# Varying a minibinder against a DUF2750 domain-containing protein

The target is a DUF2750 domain-containing protein. Its binding site is a mostly helical surface with an adjoining loop, where exposed leucines and tyrosines lie among charged side chains.

Target sequence: MRNPYQRKAASKSQTTPSGSSLKDAYRQFIQNIVMQRHVIALYHDGWALCSTPSGQHALSVWQNKSLAKLLIKDNWAQYEIQEVPLLAFIEKLIPFLKENNTILSLDLTPEGNNLLVSPDSLLLDIKNFLYQIYLQRPDVFAELKLPLPRDIRLHNSASS

The starting binder, 80 residues long: NKSPEEKLEEAKKELEEDNEDVLEDYNVLKKRTDDPEEKQDFIDTMFESIMKKKREKYGDKFDGLIDEYYQRVIEIVKNQ

Backbone model:
């Protein structure tokens, strides 16, 4: 049973001002890809990768095509938009990134701004958002045919 | 359709798997936050979902068992 004597006091921690704009952008990215049930990537004989300051590779994804189109130039001029279904992103692409020690770059801009996140962390946050919808809005959850959060595993196991 | 003993063993196996999943996800969460309220809220949310799913499958007959498995997770994370 859920501990019925513990109240959610998370409102205190949710109001920290120093990270609010980055947290809002990250939350918005997750909300958008879940509600639209896909993520946008760029593909040409391989996924479009960028490098972090530490030299690690990051796969670039966007919440919408308009943001991604801004990057189809220069080194990426030959790349084409790929609409990756949310389920394929969760079950195929994220495990592939984990196996190849590749992280994610969210909403990369032409100016080079992005949000870098590990595949494990992004998958956990997608899963947590799906739990919230499942519990609070089962009508929306069913209408959109969202994946059950219990079927999402953070390891590369075929359990489900 | 199953005997009560078969349903109990099925529910226990499912809850053991559920606990492994919760702890796996918790290990990812704890690498990025030290906030005890965020950690506790995560566990509580996971078990609220487990309770909802088990009630859909079994009715409320295993609510007490689910609480036992919840307490096992609480004890494990307290010792970490």
């Amino acid at each position: 049973m859920r501990n019925p004597y513990q109240r959610k006091a998370a409102s205190k921690s949710q109001t920290t001002p120093s990270g609010s704009s980055l947290k809002d952008a990250y939350r918005q990215f997750i909300q958008n890809i879940v509600m639209q049930r896909h993520v946008i990537a760029l593909y040409h004989d391989g996924w479009a990768l960028c490098s972090t300051p530490s030299g690690q590779h990051a796969l670039s994804v966007w919440q919408n095509k308009s943001l991604a189109k801004l990057l189809i130039k220069d080194n990426w001029a030959q790349y084409e938009i790929q609409e990756v279904p949310l389920l394929a992103f969760i079950e195929k692409l994220i495990p592939f990134l984990k196996e190849n020690n590749t992280i994610l770059s969210l909403d990369l801009t032409p100016e080079g701004n992005n949000l870098l996140v590990s595949p494990d962390s992004l998958l956990l946050d997608i899963k947590n958002f799906l739990y919230q919808i499942y519990l609070q809005r089962p009508d929306v959850f069913a209408e959109l045919k969202l994946p059950l959060p219990r079927d999402i595993r953070l390891h590369n196991s075929a359990s489900s | 359709n199953k005997s009560p003993e078969e349903k109990l063993e099925e529910a226990k196996k499912e809850l053991e798997e559920d606990n492994e999943d919760v702890l796996e996800d918790y290990n990812v969460l704890k690498k990025r936050t030290d906030d005890p309220e965020e950690k506790q809220d995560f566990i509580d949310t996971m078990f609220e979902s487990i309770m909802k799913k088990k009630r859909e499958k079994y009715g409320d007959k295993f609510d007490g068992l689910i609480d036992e498995y919840y307490q096992r997770v609480i004890e494990i994370v307290k010792n970490q």

Binder helix 1 sets acidic residues against target K127 and R150 and covers target L124, while helix 2 lies along target Y131, Y134 and L135. All structures here are predicted, and each outcome is a computed assessment of the interface, not a measurement.

## Trial 1: Q40E

Applied to the starting design, Q40E is predicted to be neutral for binding. Neither glutamine nor glutamate at this helix 2 position holds a lasting contact with the target, so the new charge has no evident partner. Elsewhere, binder K53 settles against target R150. The starting sequence remains the working design.

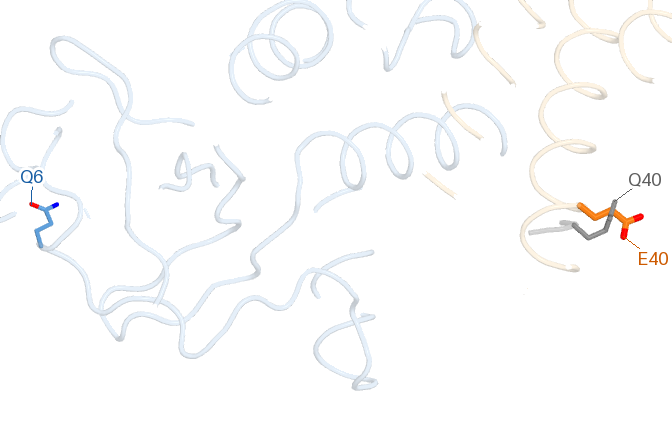
Q40E, with the old side chain in gray, the new one in orange and target Q6 in blue. The close-ups each come from a single predicted structure, whose polar contacts are dashed; the discussion ignores those that don't recur across predictions.

## Trial 2: M46W

If M46W is introduced, modelled binding stays about the same. The methionine, on helix 2, rests against target Y131; tryptophan keeps that packing and adds a hydrogen bond to the tyrosine. There seems to be room for the ring, but no net benefit, so methionine stays.

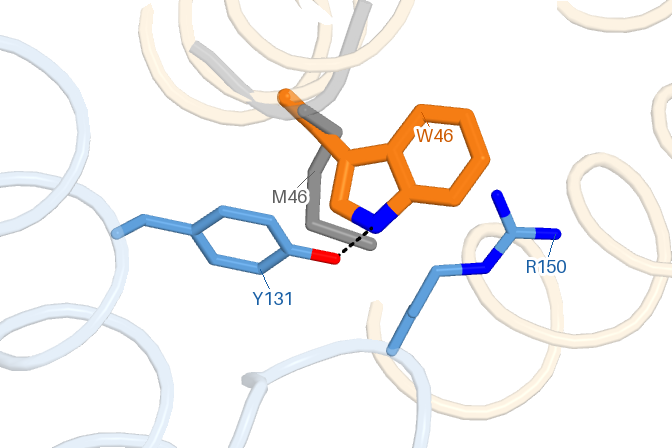
M46W with target Y131 and R150.

## Trial 3: R32K

For the R32K variant, we'd expect binding on par with the working design's. This helix 1 arginine hydrogen-bonds to target S121, backbone included, and forms a salt bridge with target D125. In a shifted pose, lysine gives up the backbone bond, keeps the other two interactions and leans on target S121 and L124. Either positive side chain appears adequate, and arginine is retained.

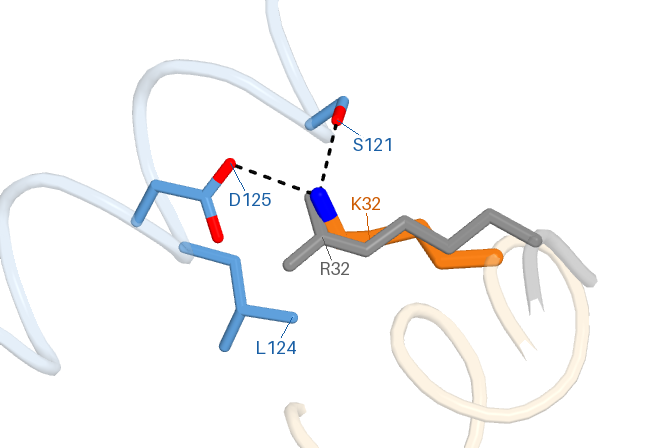
R32K with target S121, L124 and D125.

## Trial 4: S49D

Let's talk about S49D. It hurts predicted binding badly. The serine, on helix 2, sits against target Y131 and Y134. With aspartate the binder cannot be placed reliably, so there are no new contacts to read. Plausibly a larger, charged group is costly to bury against those rings. The change is dropped.

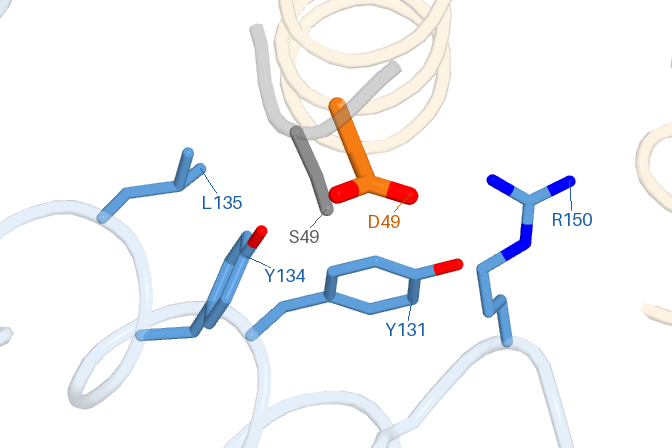
S49D with target Y131, Y134, L135 and R150.

## Trial 5: L29R

The L29R variant is predicted to bind worse. Binder L29, on helix 1, makes a hydrophobic contact with target L124. The arginine variant has no trustworthy pose, so we can only infer that a charged side chain is a poor substitute in this leucine pairing. Leucine stays.

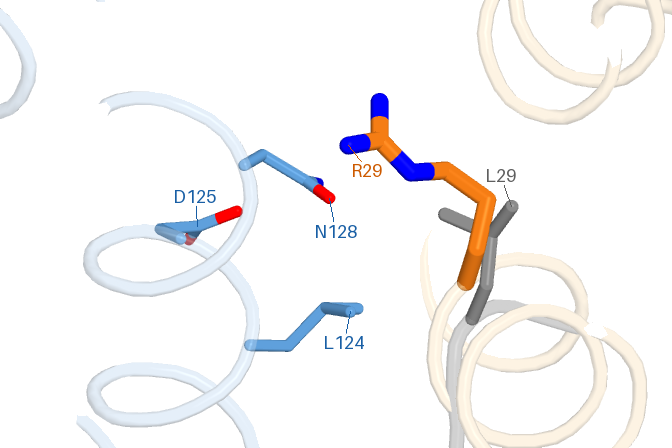
L29R with target L124, D125 and N128.

## Trial 6: T45V

Applied to the working design, T45V leaves computed binding about level. The helix 2 threonine only grazes target N128, Y131, Q132 and L135. Valine swaps its hydroxyl for a methyl and, with the pose adjusted, brushes just Y131 and L135. Such light contact may explain why polarity matters little, and the change is not kept.

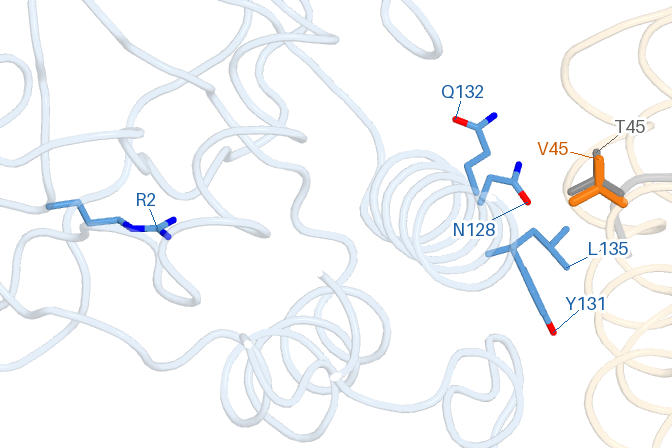
T45V with target R2, N128, Y131, Q132 and L135.

## Trial 7: E48V

If E48V is introduced, binding is expected to stay much the same. Both side chains reach from helix 2 to target L135, suggesting that glutamate's aliphatic stem serves as well as valine. As the binder shifts, its E17 gains a salt bridge to target R150 and its S49 loses packing against target Y134. Glutamate stays.

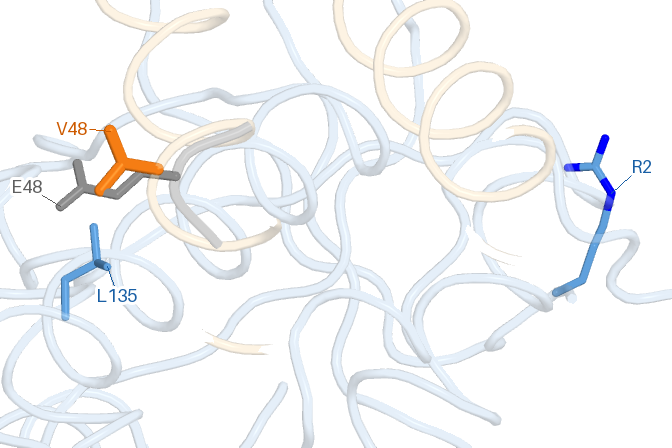
E48V with target R2 and L135.

## Trial 8: D35H

For D35H, we'd expect binding comparable to the working design's. The residue lies in a binder loop and has no persistent target contact as either aspartate or histidine. The pose moves, but the lost charge seems unimportant here, and the change is set aside.

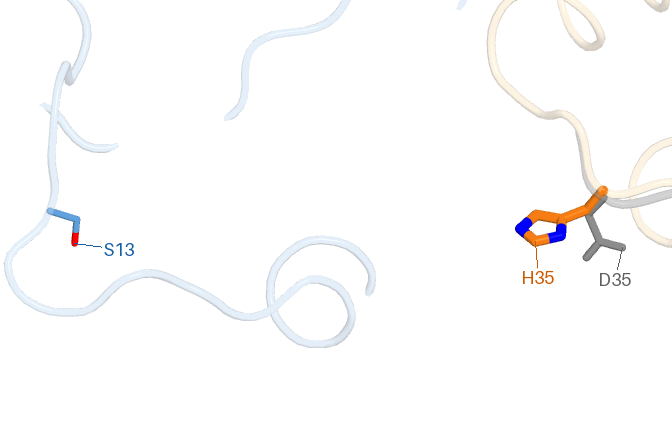
D35H with target S13.

## Trial 9: S49G

Now consider S49G. It greatly helps predicted binding. Where serine presses on target Y131 and Y134, glycine only skims them and L135. The binder repositions, and its K53 gains a backbone hydrogen bond to target Y134 and packing against target L148.

Glycine usually costs helix stability, but removing the side chain may let helix 2 seat better against the tyrosines. Limited room would also fit the aspartate result. S49G enters the working design.

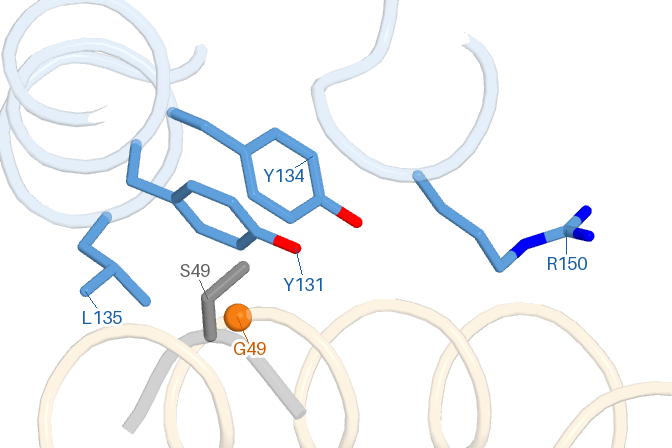
S49G with target Y131, Y134, L135 and R150.

## Trial 10: K52L

The K52L variant is modelled as binding far worse. The long helix 2 lysine lies across target Y134 and L135, whereas leucine meets only Y134. The pose changes, and binder K53 loses its new contacts with target Y134 and L148. In this background, the shorter, branched side chain may upset the seating of its neighbour. Lysine stays.

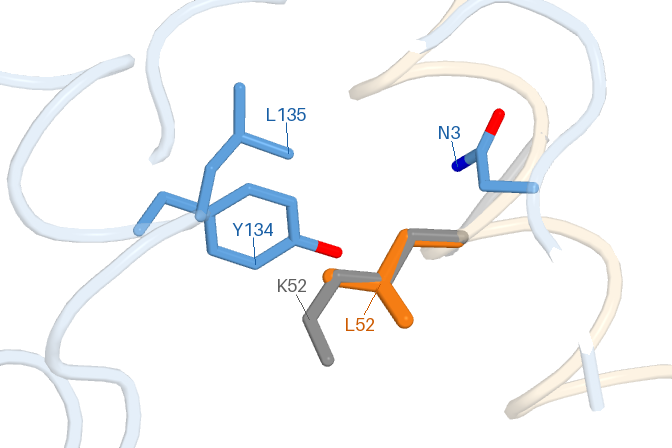
K52L with target N3, Y134 and L135, the old binder laid onto the new pose.

## Trial 11: E20D

Applied to the working design, E20D disfavors predicted binding. The helix 1 glutamate has no stable target contact, and aspartate only just reaches target R153. The binder shifts, and its D18 stops packing against target R150. These contacts explain little; aspartate's lower helix propensity may contribute. The change is dropped.

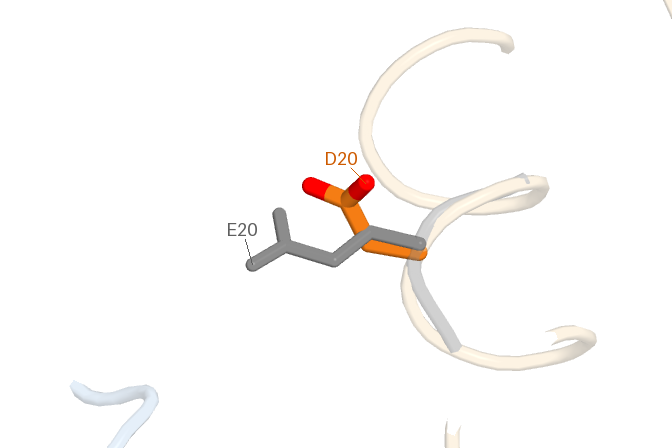
E20D, the old binder laid onto the new pose, with no target residue near enough to draw.

## Trial 12: M46Q

If M46Q is introduced, computed binding hardly changes. Glutamine keeps methionine's packing against target Y131 and, in an altered pose, hydrogen-bonds to target N128. As with tryptophan, an extra bond brings no clear gain, perhaps because it only replaces one to water. Methionine is retained.

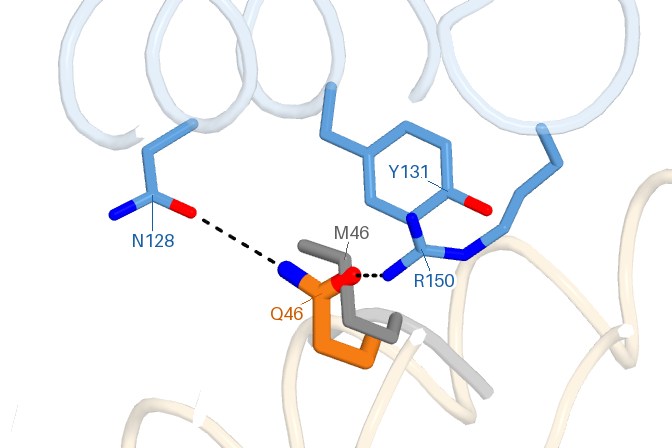
M46Q with target N128, Y131 and R150.

## Trial 13: F42L

For the F42L variant, we'd expect much stronger binding than the working design's. The helix 2 phenylalanine bears on target L124, which leucine scarcely reaches. The pose shifts, binder D18 loses its packing against target R150, and binder K53 loses its backbone bond to target Y134 and its packing against L148.

Those losses do not explain the gain. Possibly the smaller side chain lets the helices fit more comfortably around target L124. F42L joins S49G in the working design.

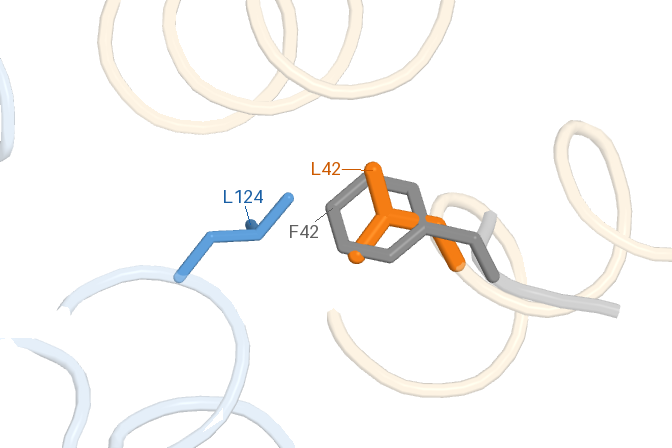
F42L with target L124.

## Trial 14: K53D

Let's turn to K53D. It helps modelled binding. This helix 2 lysine now makes only glancing contact with target Y134 and L148. Aspartate hydrogen-bonds to target Y134, forms a salt bridge with target R150 and packs against both. Binder D18 loses its own bridge to R150, but binder K54 no longer holds a like charge near that arginine.

The gain may come from engaging R150 directly while reducing the positive charge around it. K53D is carried forward.

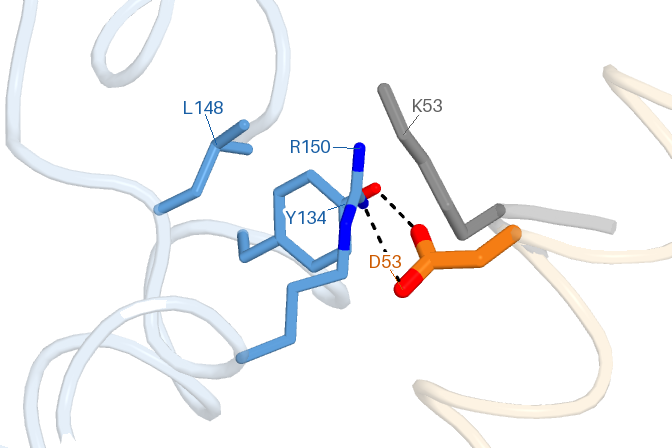
K53D with target Y134, L148 and R150.

## Trial 15: K52L

The K52L variant, now made alongside F42L and K53D, is predicted to bind about as well as the working design. Leucine again keeps target Y134 and loses L135, but this time no contacts disappear elsewhere. That suggests the earlier penalty depends on the arrangement around binder K53, which is no longer present. The change is not kept.

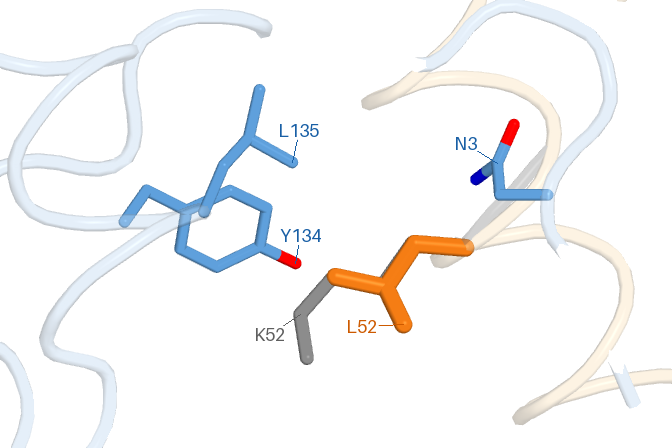
K52L with target N3, Y134 and L135, the old binder superposed on the new pose.

## Trial 16: D53W

Applied to the working design, D53W is computed to be roughly neutral. Tryptophan gives up aspartate's contacts with target Y134 and the salt bridge, but still lies against target R150, while binder E56 gains a hydrogen bond to Y134. Aromatic rings pair well with arginine, so the shared advantage may be contacting R150 without a positive charge. Aspartate stays.

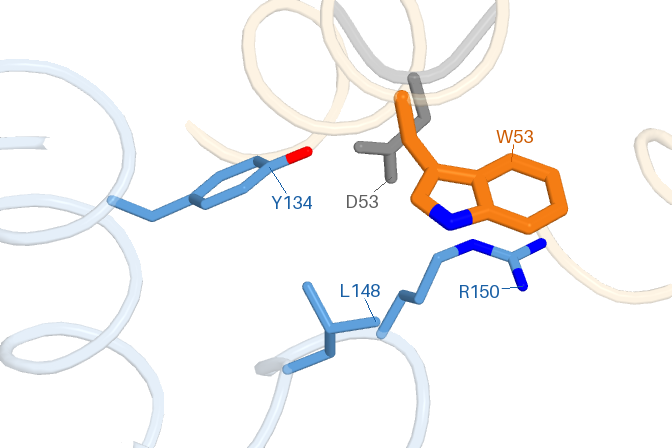
D53W with target Y134, L148 and R150.

## Trial 17: L42W

If L42W is introduced, predicted binding weakens. Leucine's faint touch on target L124 becomes fuller packing against L124 and N128, but the binder moves. Its K54 and K57 approach the like-charged target R150. Binder E24 loses its salt bridge to target R153, binder D25 its packing against target K127, and binder D53 its hydrogen bond to target Y134, although binder E56 gains one there.

Bulk at position 42 seems to displace the wider interface, consistent with leucine also outranking phenylalanine. Leucine stays.

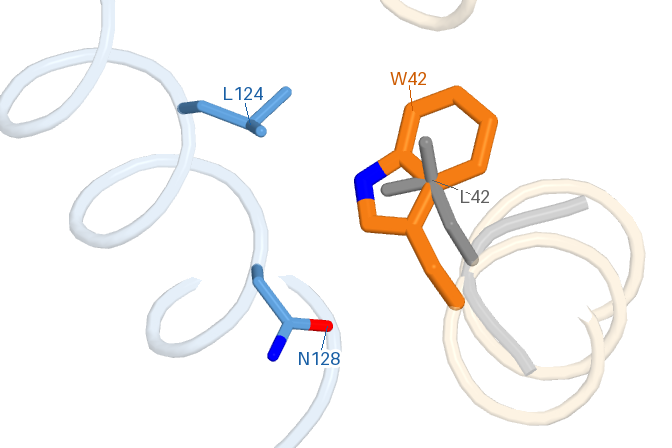
L42W with target L124 and N128.

## What this target wants from a binder

The best design of the series carries F42L, S49G and K53D. It has a confidently modelled interface and is predicted to bind far better than the start.

Final sequence: NKSPEEKLEEAKKELEEDNEDVLEDYNVLKKRTDDPEEKQDLIDTMFEGIMKDKREKYGDKFDGLIDEYYQRVIEIVKNQ

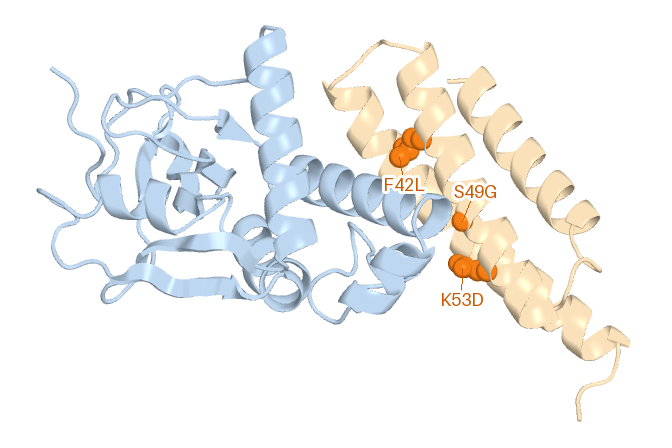
The final complex, with the target pale blue, the binder pale orange and the changes F42L, S49G and K53D marked by orange spheres.

On binder helix 1, the predictions favor acidic D21, E24 and D25 facing the basic patch of target K127 and R153, with hydrophobic V28 and L29 over target L124. A positive residue at 32, arginine or lysine, meets target S121 and D125. The roles of positions 21, 24, 25 and 28 rest on modelled contacts alone, since none is varied.

On helix 2, they favor glycine at 49, leucine over the larger aromatics at 42, and aspartate or tryptophan at 53 against target R150. Binder positions 45, 46 and 48 cover target Y131 and L135 and tolerate the alternatives tried. Lysine is the safer choice at 52, spanning target Y134 and L135, because leucine's effect depends on the background.

The predictions argue against arginine at 29, aspartate at 20 or 49, and bulk at 42. Extra contacts alone are a poor guide on this surface, where the largest predicted gains come from smaller side chains.